# Designing a minibinder for a Chitinophaga response regulator

The target is a Chitinophaga response regulator transcription factor, or possibly one domain of it.

Target: MKRILVIEDDLLMIHVVELIIQKEGHHADLAYNGKEAAMLLGTYDYDLVIADLKLPFPYLDDLSAQLRNQRARRPMPVILVLPAYFVMDSISSWFGMEAEEIIIRPFSPVELTSKIQALLN

Starting binder: SEEEEQAKNIEEFTKFLARKGVTIEEAKEGREKIKENPTEEELPILNEFFDKLLAILEERAKQ

This is the structural model for those sequences.
């Protein structure tokens, strides 16, 4: 059993993703915004973060700093979910760290599940 | 349209969760977690999702 942080402000999607995670045999903590994400990252260690970021994203600098801090202590892959119109020279320069996987909205549950399995196995 | 895209997403995710073995009990617990704070716009979408998921799961239990 792994512990996964889900950062998502859409009430349907966050709980759908939680159900997917539970069926993969893992535990999900849910953060509806950057403030909740920062609090959870300060409290628990995570084996995976799924961050569905809407632009502009308040608290992005704080979030990325906390993710980097936890990643300095132990492996913690990140799945970054972005809109189709996202354009940047480099994800790492914008996000402040590398993400192991990028998912473009809209996405299928098969795509999400496959990436979770790949990163946790 | 937005309504057609939402309906497709709901159908795709409900069918997927059912195939992955989400139980009736798990679906009901998931539904109860989100009822406390949805907006007036969010609530019908959430209800449609869980109604469809439960309908799939209940039909399966008859077989």
């Amino acid at each position: 059993m792994k512990r996964i942080l889900v950062i998502e402000d859409d009430l349907l999607m966050i709980h759908v993703v939680e159900l997917i995670i539970q069926k993969e045999g893992h535990h999900a903590d849910l953060a509806y915004n950057g403030k909740e994400a920062a609090m959870l990252l300060g409290t628990y260690d995570y084996d995976l973060v799924i961050a569905d970021l809407k632009l502009p994203f308040p608290y992005l600098d704080d979030l990325s700093a906390q993710l980097r801090n936890q990643r300095a202590r132990r492996p913690m892959p990140v799945i970054l979910v972005l809109p189709a119109y996202f354009v940047m020279d480099s994800i790492s320069s914008w996000f402040g760290m590398e993400a192991e996987e990028i998912i473009i909205r809209p996405f299928s549950p098969v795509e999400l599940t496959s990436k979770i399995q790949a990163l946790l196995n | 349209s937005e309504e057609e895209e939402q309906a497709k997403n709901i159908e795709e995710f409900t069918k997927f969760l059912a195939r992955k073995g989400v139980t009736i009990e798990e679906a009901k617990e998931g539904r109860e977690k989100i009822k406390e704070n949805p907006t007036e716009e969010e609530l019908p979408i959430l209800n449609e999702f869980f109604d469809k998921l439960l309908a799939i799961l209940e039909e399966r239990a008859k077989q």

Every structure and outcome here is a computer prediction, not a laboratory measurement.

## N37R + F49W

Q: Is N37R + F49W a good idea or a bad idea for binding?

A: A bad idea; predicted binding drops. Binder R37 reaches target Y32 and forms a salt bridge with E36, while the larger W49 adds target L19 to its L12 and V16 contacts. However, binder F16 loses target T113 and binder L46 loses target L12, possibly offsetting these gains.

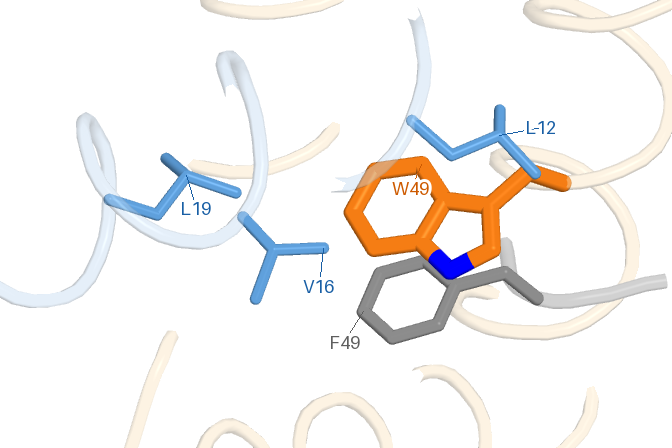
F49W beside target L12, V16 and L19, with the old side chain gray, the new one orange and target residues blue. Only one of the repeated predictions is pictured each time, with dashes for its possible hydrogen bonds; a bond that most other predictions lack is treated as absent in the text.

## L46V + F49M

Q: Does L46V + F49M make this a better binder?

A: No, a far worse one in the prediction, with no reliable placement on the target. In the binder's third helix, L46 covers target L11 and L12, and F49 covers L12 and V16. Shortening one and removing the other's ring may leave this hydrophobic patch poorly covered.

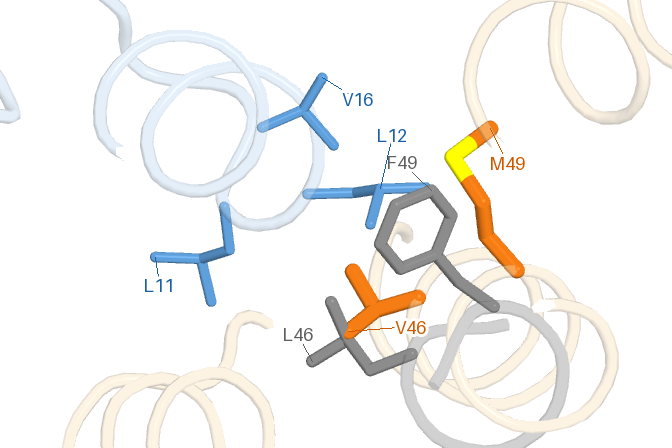
L46V + F49M with target L11, L12 and V16.

## F16Y + P38A

Q: Is the interaction likely to be reinforced by F16Y + P38A?

A: Yes, the prediction has it greatly reinforced. In the binder's first helix, Y16 keeps phenylalanine's packing against target I20, P109, V110 and T113, and adds hydrogen bonds to E24 and T113. Binder position 38, in a loop, only grazes target L11 either way. The hydroxyl is a plausible cause, though not isolated. Both replacements carry forward.

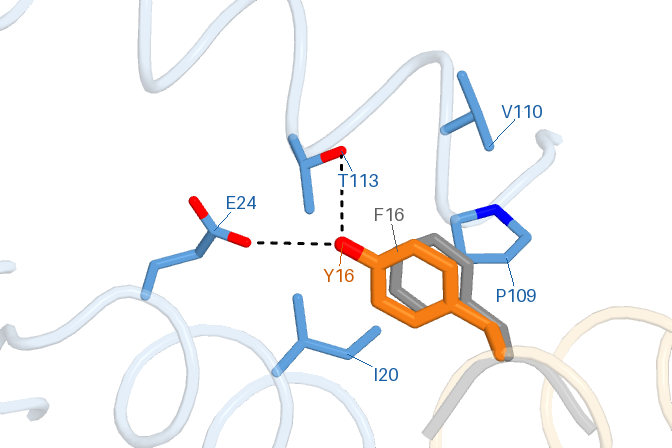
F16Y with target I20, E24, P109, V110 and T113.

## N9W + L17Y

Q: Is N9W + L17Y a gain or a loss for binding?

A: Seemingly a large loss, and the modelled arrangement is uncertain. In the best design so far, N9 skims target M13, P106 and F107, while L17 rests on L19 and I20. Bulky rings at these sites may crowd the first helix.

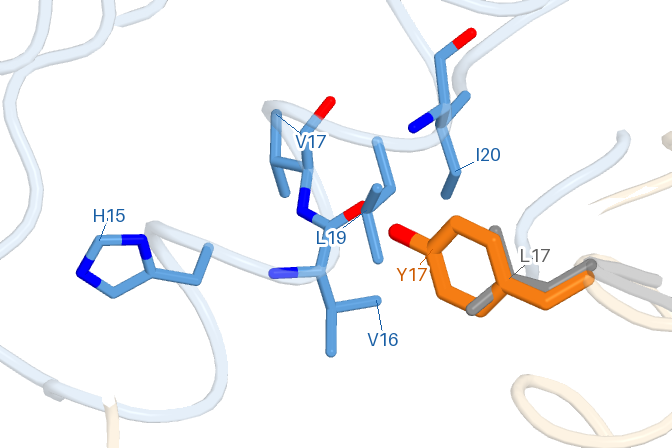
L17Y laid onto the earlier design's pose, near target V16, L19 and I20.

## F13D + I34M

Q: Would F13D + I34M hurt the binder's grip?

A: Yes, predicted binding weakens sharply, leaving no trustworthy pose. Binder F13 sits among target M13, V16, I20, F107 and P109, where burying a charged aspartate is probably costly. I34M also alters a residue that lies against target L11 and H15.

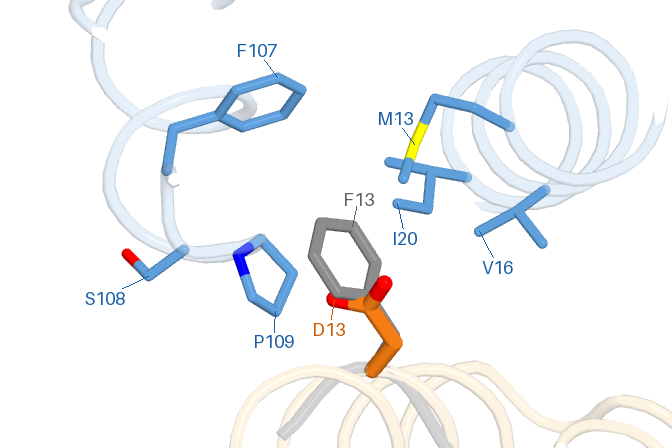
F13D laid onto the earlier design's pose, among target M13, V16, I20, F107 and P109.

## L17M + A38I

Q: Hypothetically, would L17M + A38I make binding worse or better?

A: Much worse, by prediction. Binder M17 keeps target L19 but loses I20. Binder I38 now presses on target L11, while binder I34 leaves it and K20 stops packing against target K23. The added bulk may displace existing contacts.

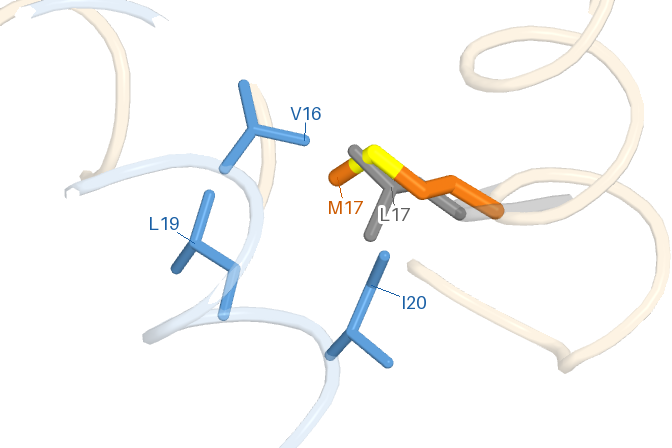
L17M with target V16, L19 and I20.

## L17M + K20S

Q: How about L17M + K20S: good idea or bad?

A: Bad; computed binding falls steeply, and the binder's position is uncertain. Binder K20 lies along target K23 and forms a salt bridge with E24, which short, neutral serine cannot reproduce. L17M, beside target L19 and I20, appears in a losing candidate again and may contribute.

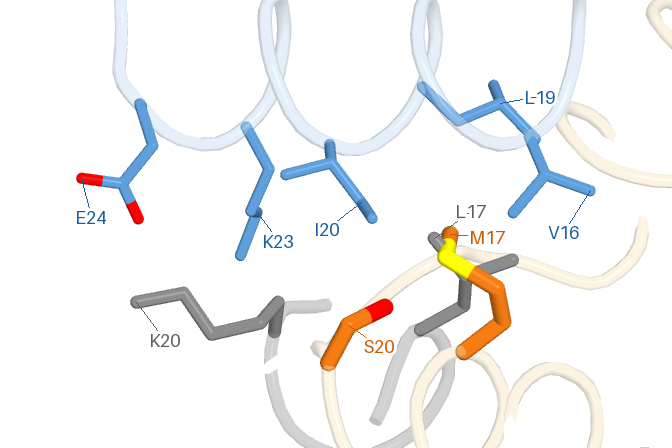
L17M + K20S with target L19, I20, K23 and E24.

## G21V + E26Q

Q: Does G21V + E26Q improve the binder?

A: No, it is predicted to be far worse, without a dependable pose. Target K23 hydrogen-bonds to the backbone of binder G21 and pairs with binder E26. Glutamine removes that negative charge, and valine may strain a loop suited to glycine.

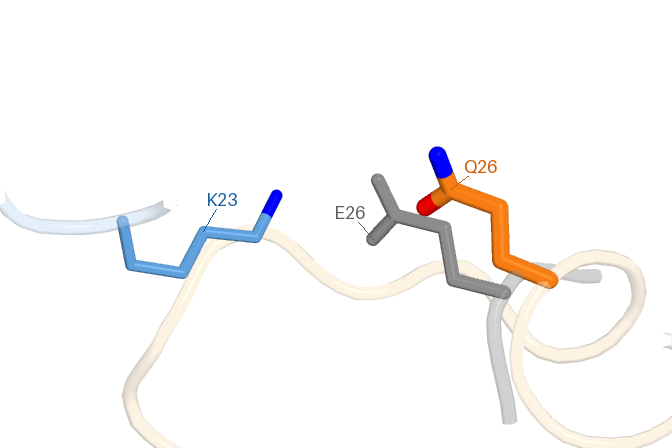
E26Q laid onto the earlier design's pose, beside target K23.

## F13R + K20L

Q: Is F13R + K20L likely to reinforce the interaction?

A: No, it is expected to undermine it severely, and no convincing complex emerges. Arginine brings charge to binder F13's hydrophobic site around target V16 and F107. Leucine cannot replace binder K20's salt bridge to target E24. Either could explain the loss.

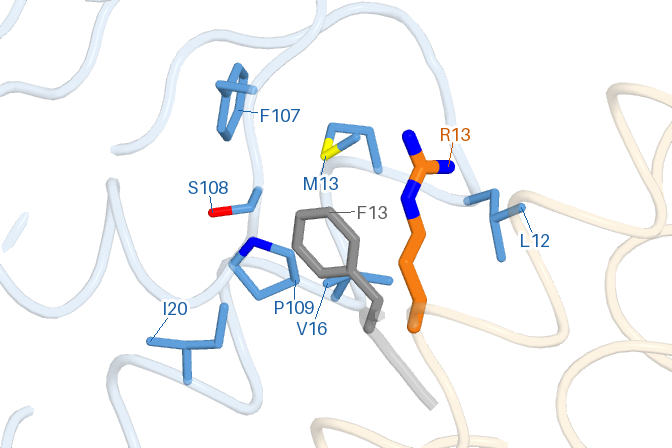
F13R with target M13, V16, I20, F107 and P109.

## E12K + Y16F

Q: Would you call E12K + Y16F a gain or a loss?

A: A large predicted loss. Binder F16 retains the ring's packing but loses the hydrogen bonds to target E24 and T113. Binder position 12 only brushes target P109, before and after. This supports a role for the hydroxyl, although the charge reversal could matter too.

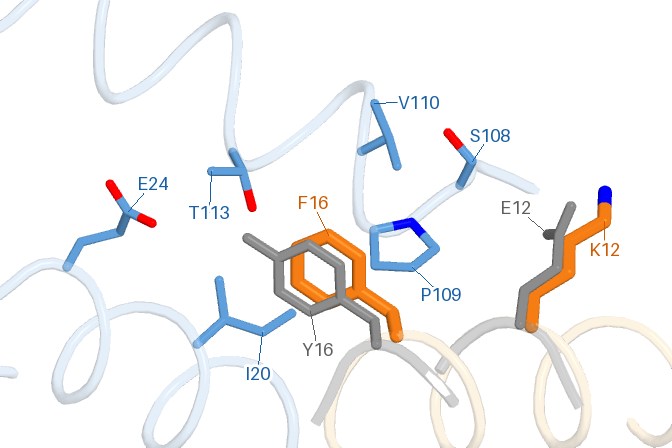
E12K + Y16F with target E24, P109, V110 and T113.

## K15Q + G30I

Q: Would K15Q + G30I weaken the binder's hold?

A: No, the modelled hold improves greatly. Where glycine made no lasting contact, binder I30 reaches from the second helix to target L19. Binder position 15 stays off the target. Binder N9 gains a hydrogen bond to target F107's backbone, while G21 loses its bond to target K23. Covering L19 and replacing a helical glycine plausibly help, though Q15 may contribute. Both replacements carry forward.

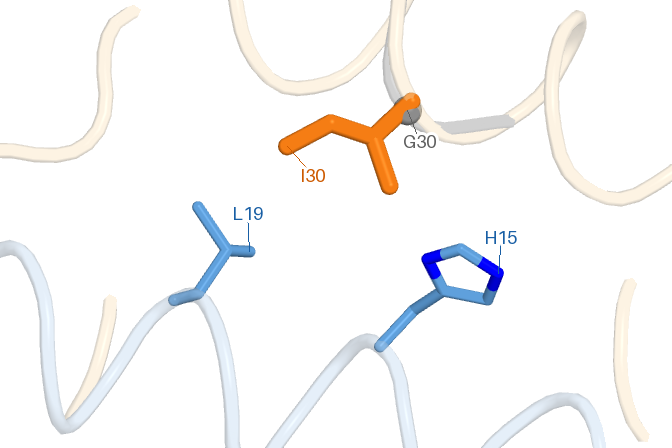
G30I with target H15 and L19.

## Y16V + A38L

Q: Would Y16V + A38L leave the binder worse or better?

A: Far worse, in the prediction. Binder V16 keeps only target P109, giving up tyrosine's other packing and its hydrogen bonds. Binder L38 meets target L11 as binder E42 loses it, and binder N9's hydrogen bond disappears. Valine is probably too small for this site.

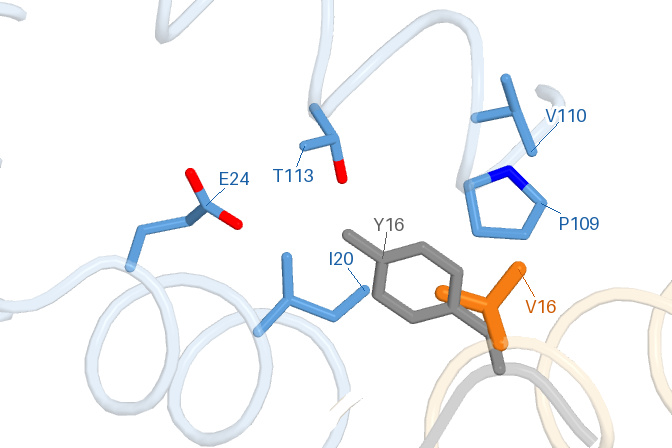
Y16V with target I20, E24, P109, V110 and T113.

## I34M + E42D

Q: Is I34M + E42D a good idea for binding?

A: No; predicted affinity drops sharply. Binder M34 adds target L12 to its L11 and H15 contacts, while the shorter D42 scarcely reaches target L11. These small shifts do not explain so large a loss.

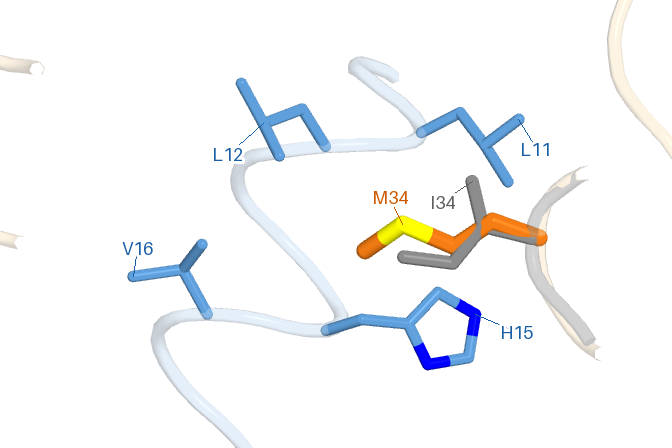
I34M with target L11, L12, H15 and V16.

## K20I + V22E

Q: Does K20I + V22E make a better binder?

A: No, a much worse one by prediction, with its placement in doubt. Isoleucine removes the binder's salt bridge to target E24. Glutamate puts charge where the binder's loop residue V22 nestles against target L19 and K23, possibly spoiling that packing.

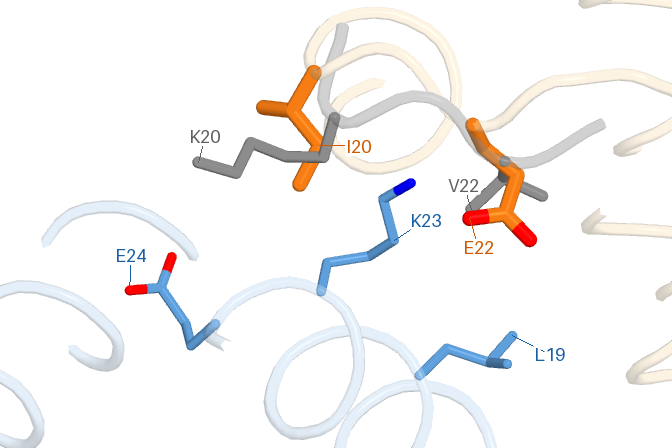
K20I + V22E with target L19, K23 and E24.

## F13Y + F49Y

Q: Is binding likely to be reinforced by F13Y + F49Y?

A: No, it is predicted to suffer badly. Both binder rings keep their contacts, and Y13 even adds a hydrogen bond to target F107's backbone. The contacts do not explain the loss; burying hydroxyls against hydrophobic surface may be costly.

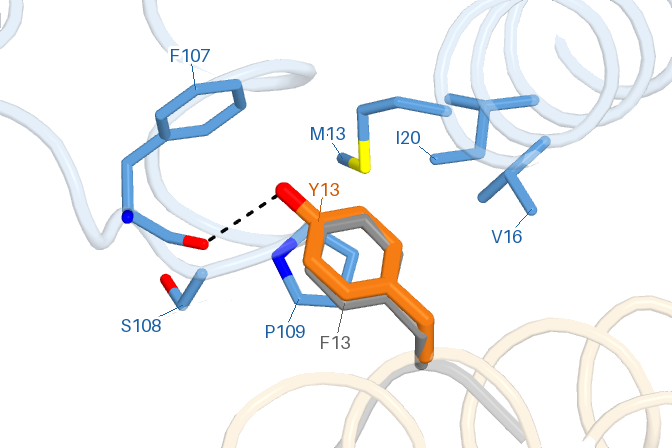
F13Y with target M13, V16, I20, F107, S108 and P109.

## F13H + E42Q

Q: In your view, is F13H + E42Q a gain or a loss?

A: Seemingly neither; the prediction is a wash, so the best design so far stands. Binder H13 keeps target V16, F107 and P109, loses M13, I20 and S108, and hydrogen-bonds to F107's backbone, perhaps compensating. Binder Q42 only grazes target L11, and binder Y16 loses its V110 contact and T113 hydrogen bond, so these may be dispensable.

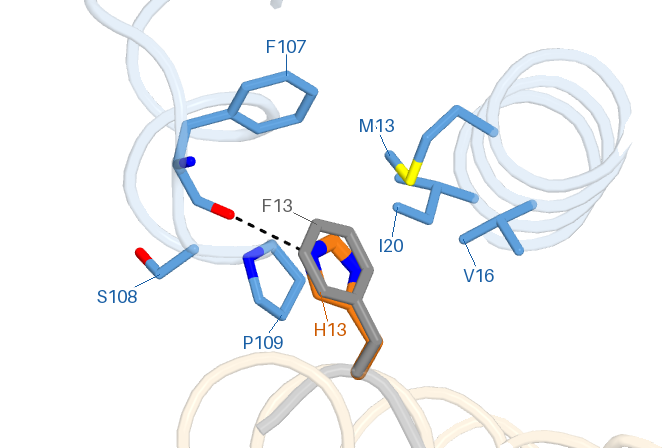
F13H with target M13, V16, I20, F107, S108 and P109.

## The final design

The overall best carries K15Q + F16Y + G30I + P38A. It is predicted to bind far better than the start, with a confidently modelled interface.

Final binder: SEEEEQAKNIEEFTQYLARKGVTIEEAKEIREKIKENATEEELPILNEFFDKLLAILEERAKQ

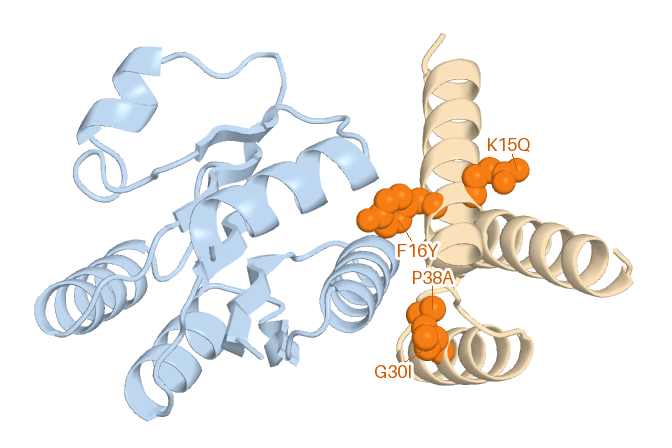
The final complex, with the target pale blue, the binder pale orange and side chains that differ from the start as orange spheres.

## What this target wants

Because replacements come in pairs, each preference is an inference. The predictions favor phenylalanine at binder position 13, against target V16, I20, F107 and P109, with histidine tolerated alongside E42Q. At binder position 16 they favor tyrosine, which combines packing with hydrogen bonds to target E24 and T113.

They also favor hydrophobic cover: binder L17, V22 and I30 on target L19, binder I34 on target L11 and H15, and binder F49 on target L12 and V16. Charged partners complete the interface, with binder K20 facing target E24 and binder E26 facing target K23.

In the binder, the predictions argue against aspartate, arginine or tyrosine at 13, removing the hydroxyl or ring at 16, losing the charge at 20, enlarging A38, and replacing L17, I34 or F49. Extra contacts alone do not ensure better predicted binding.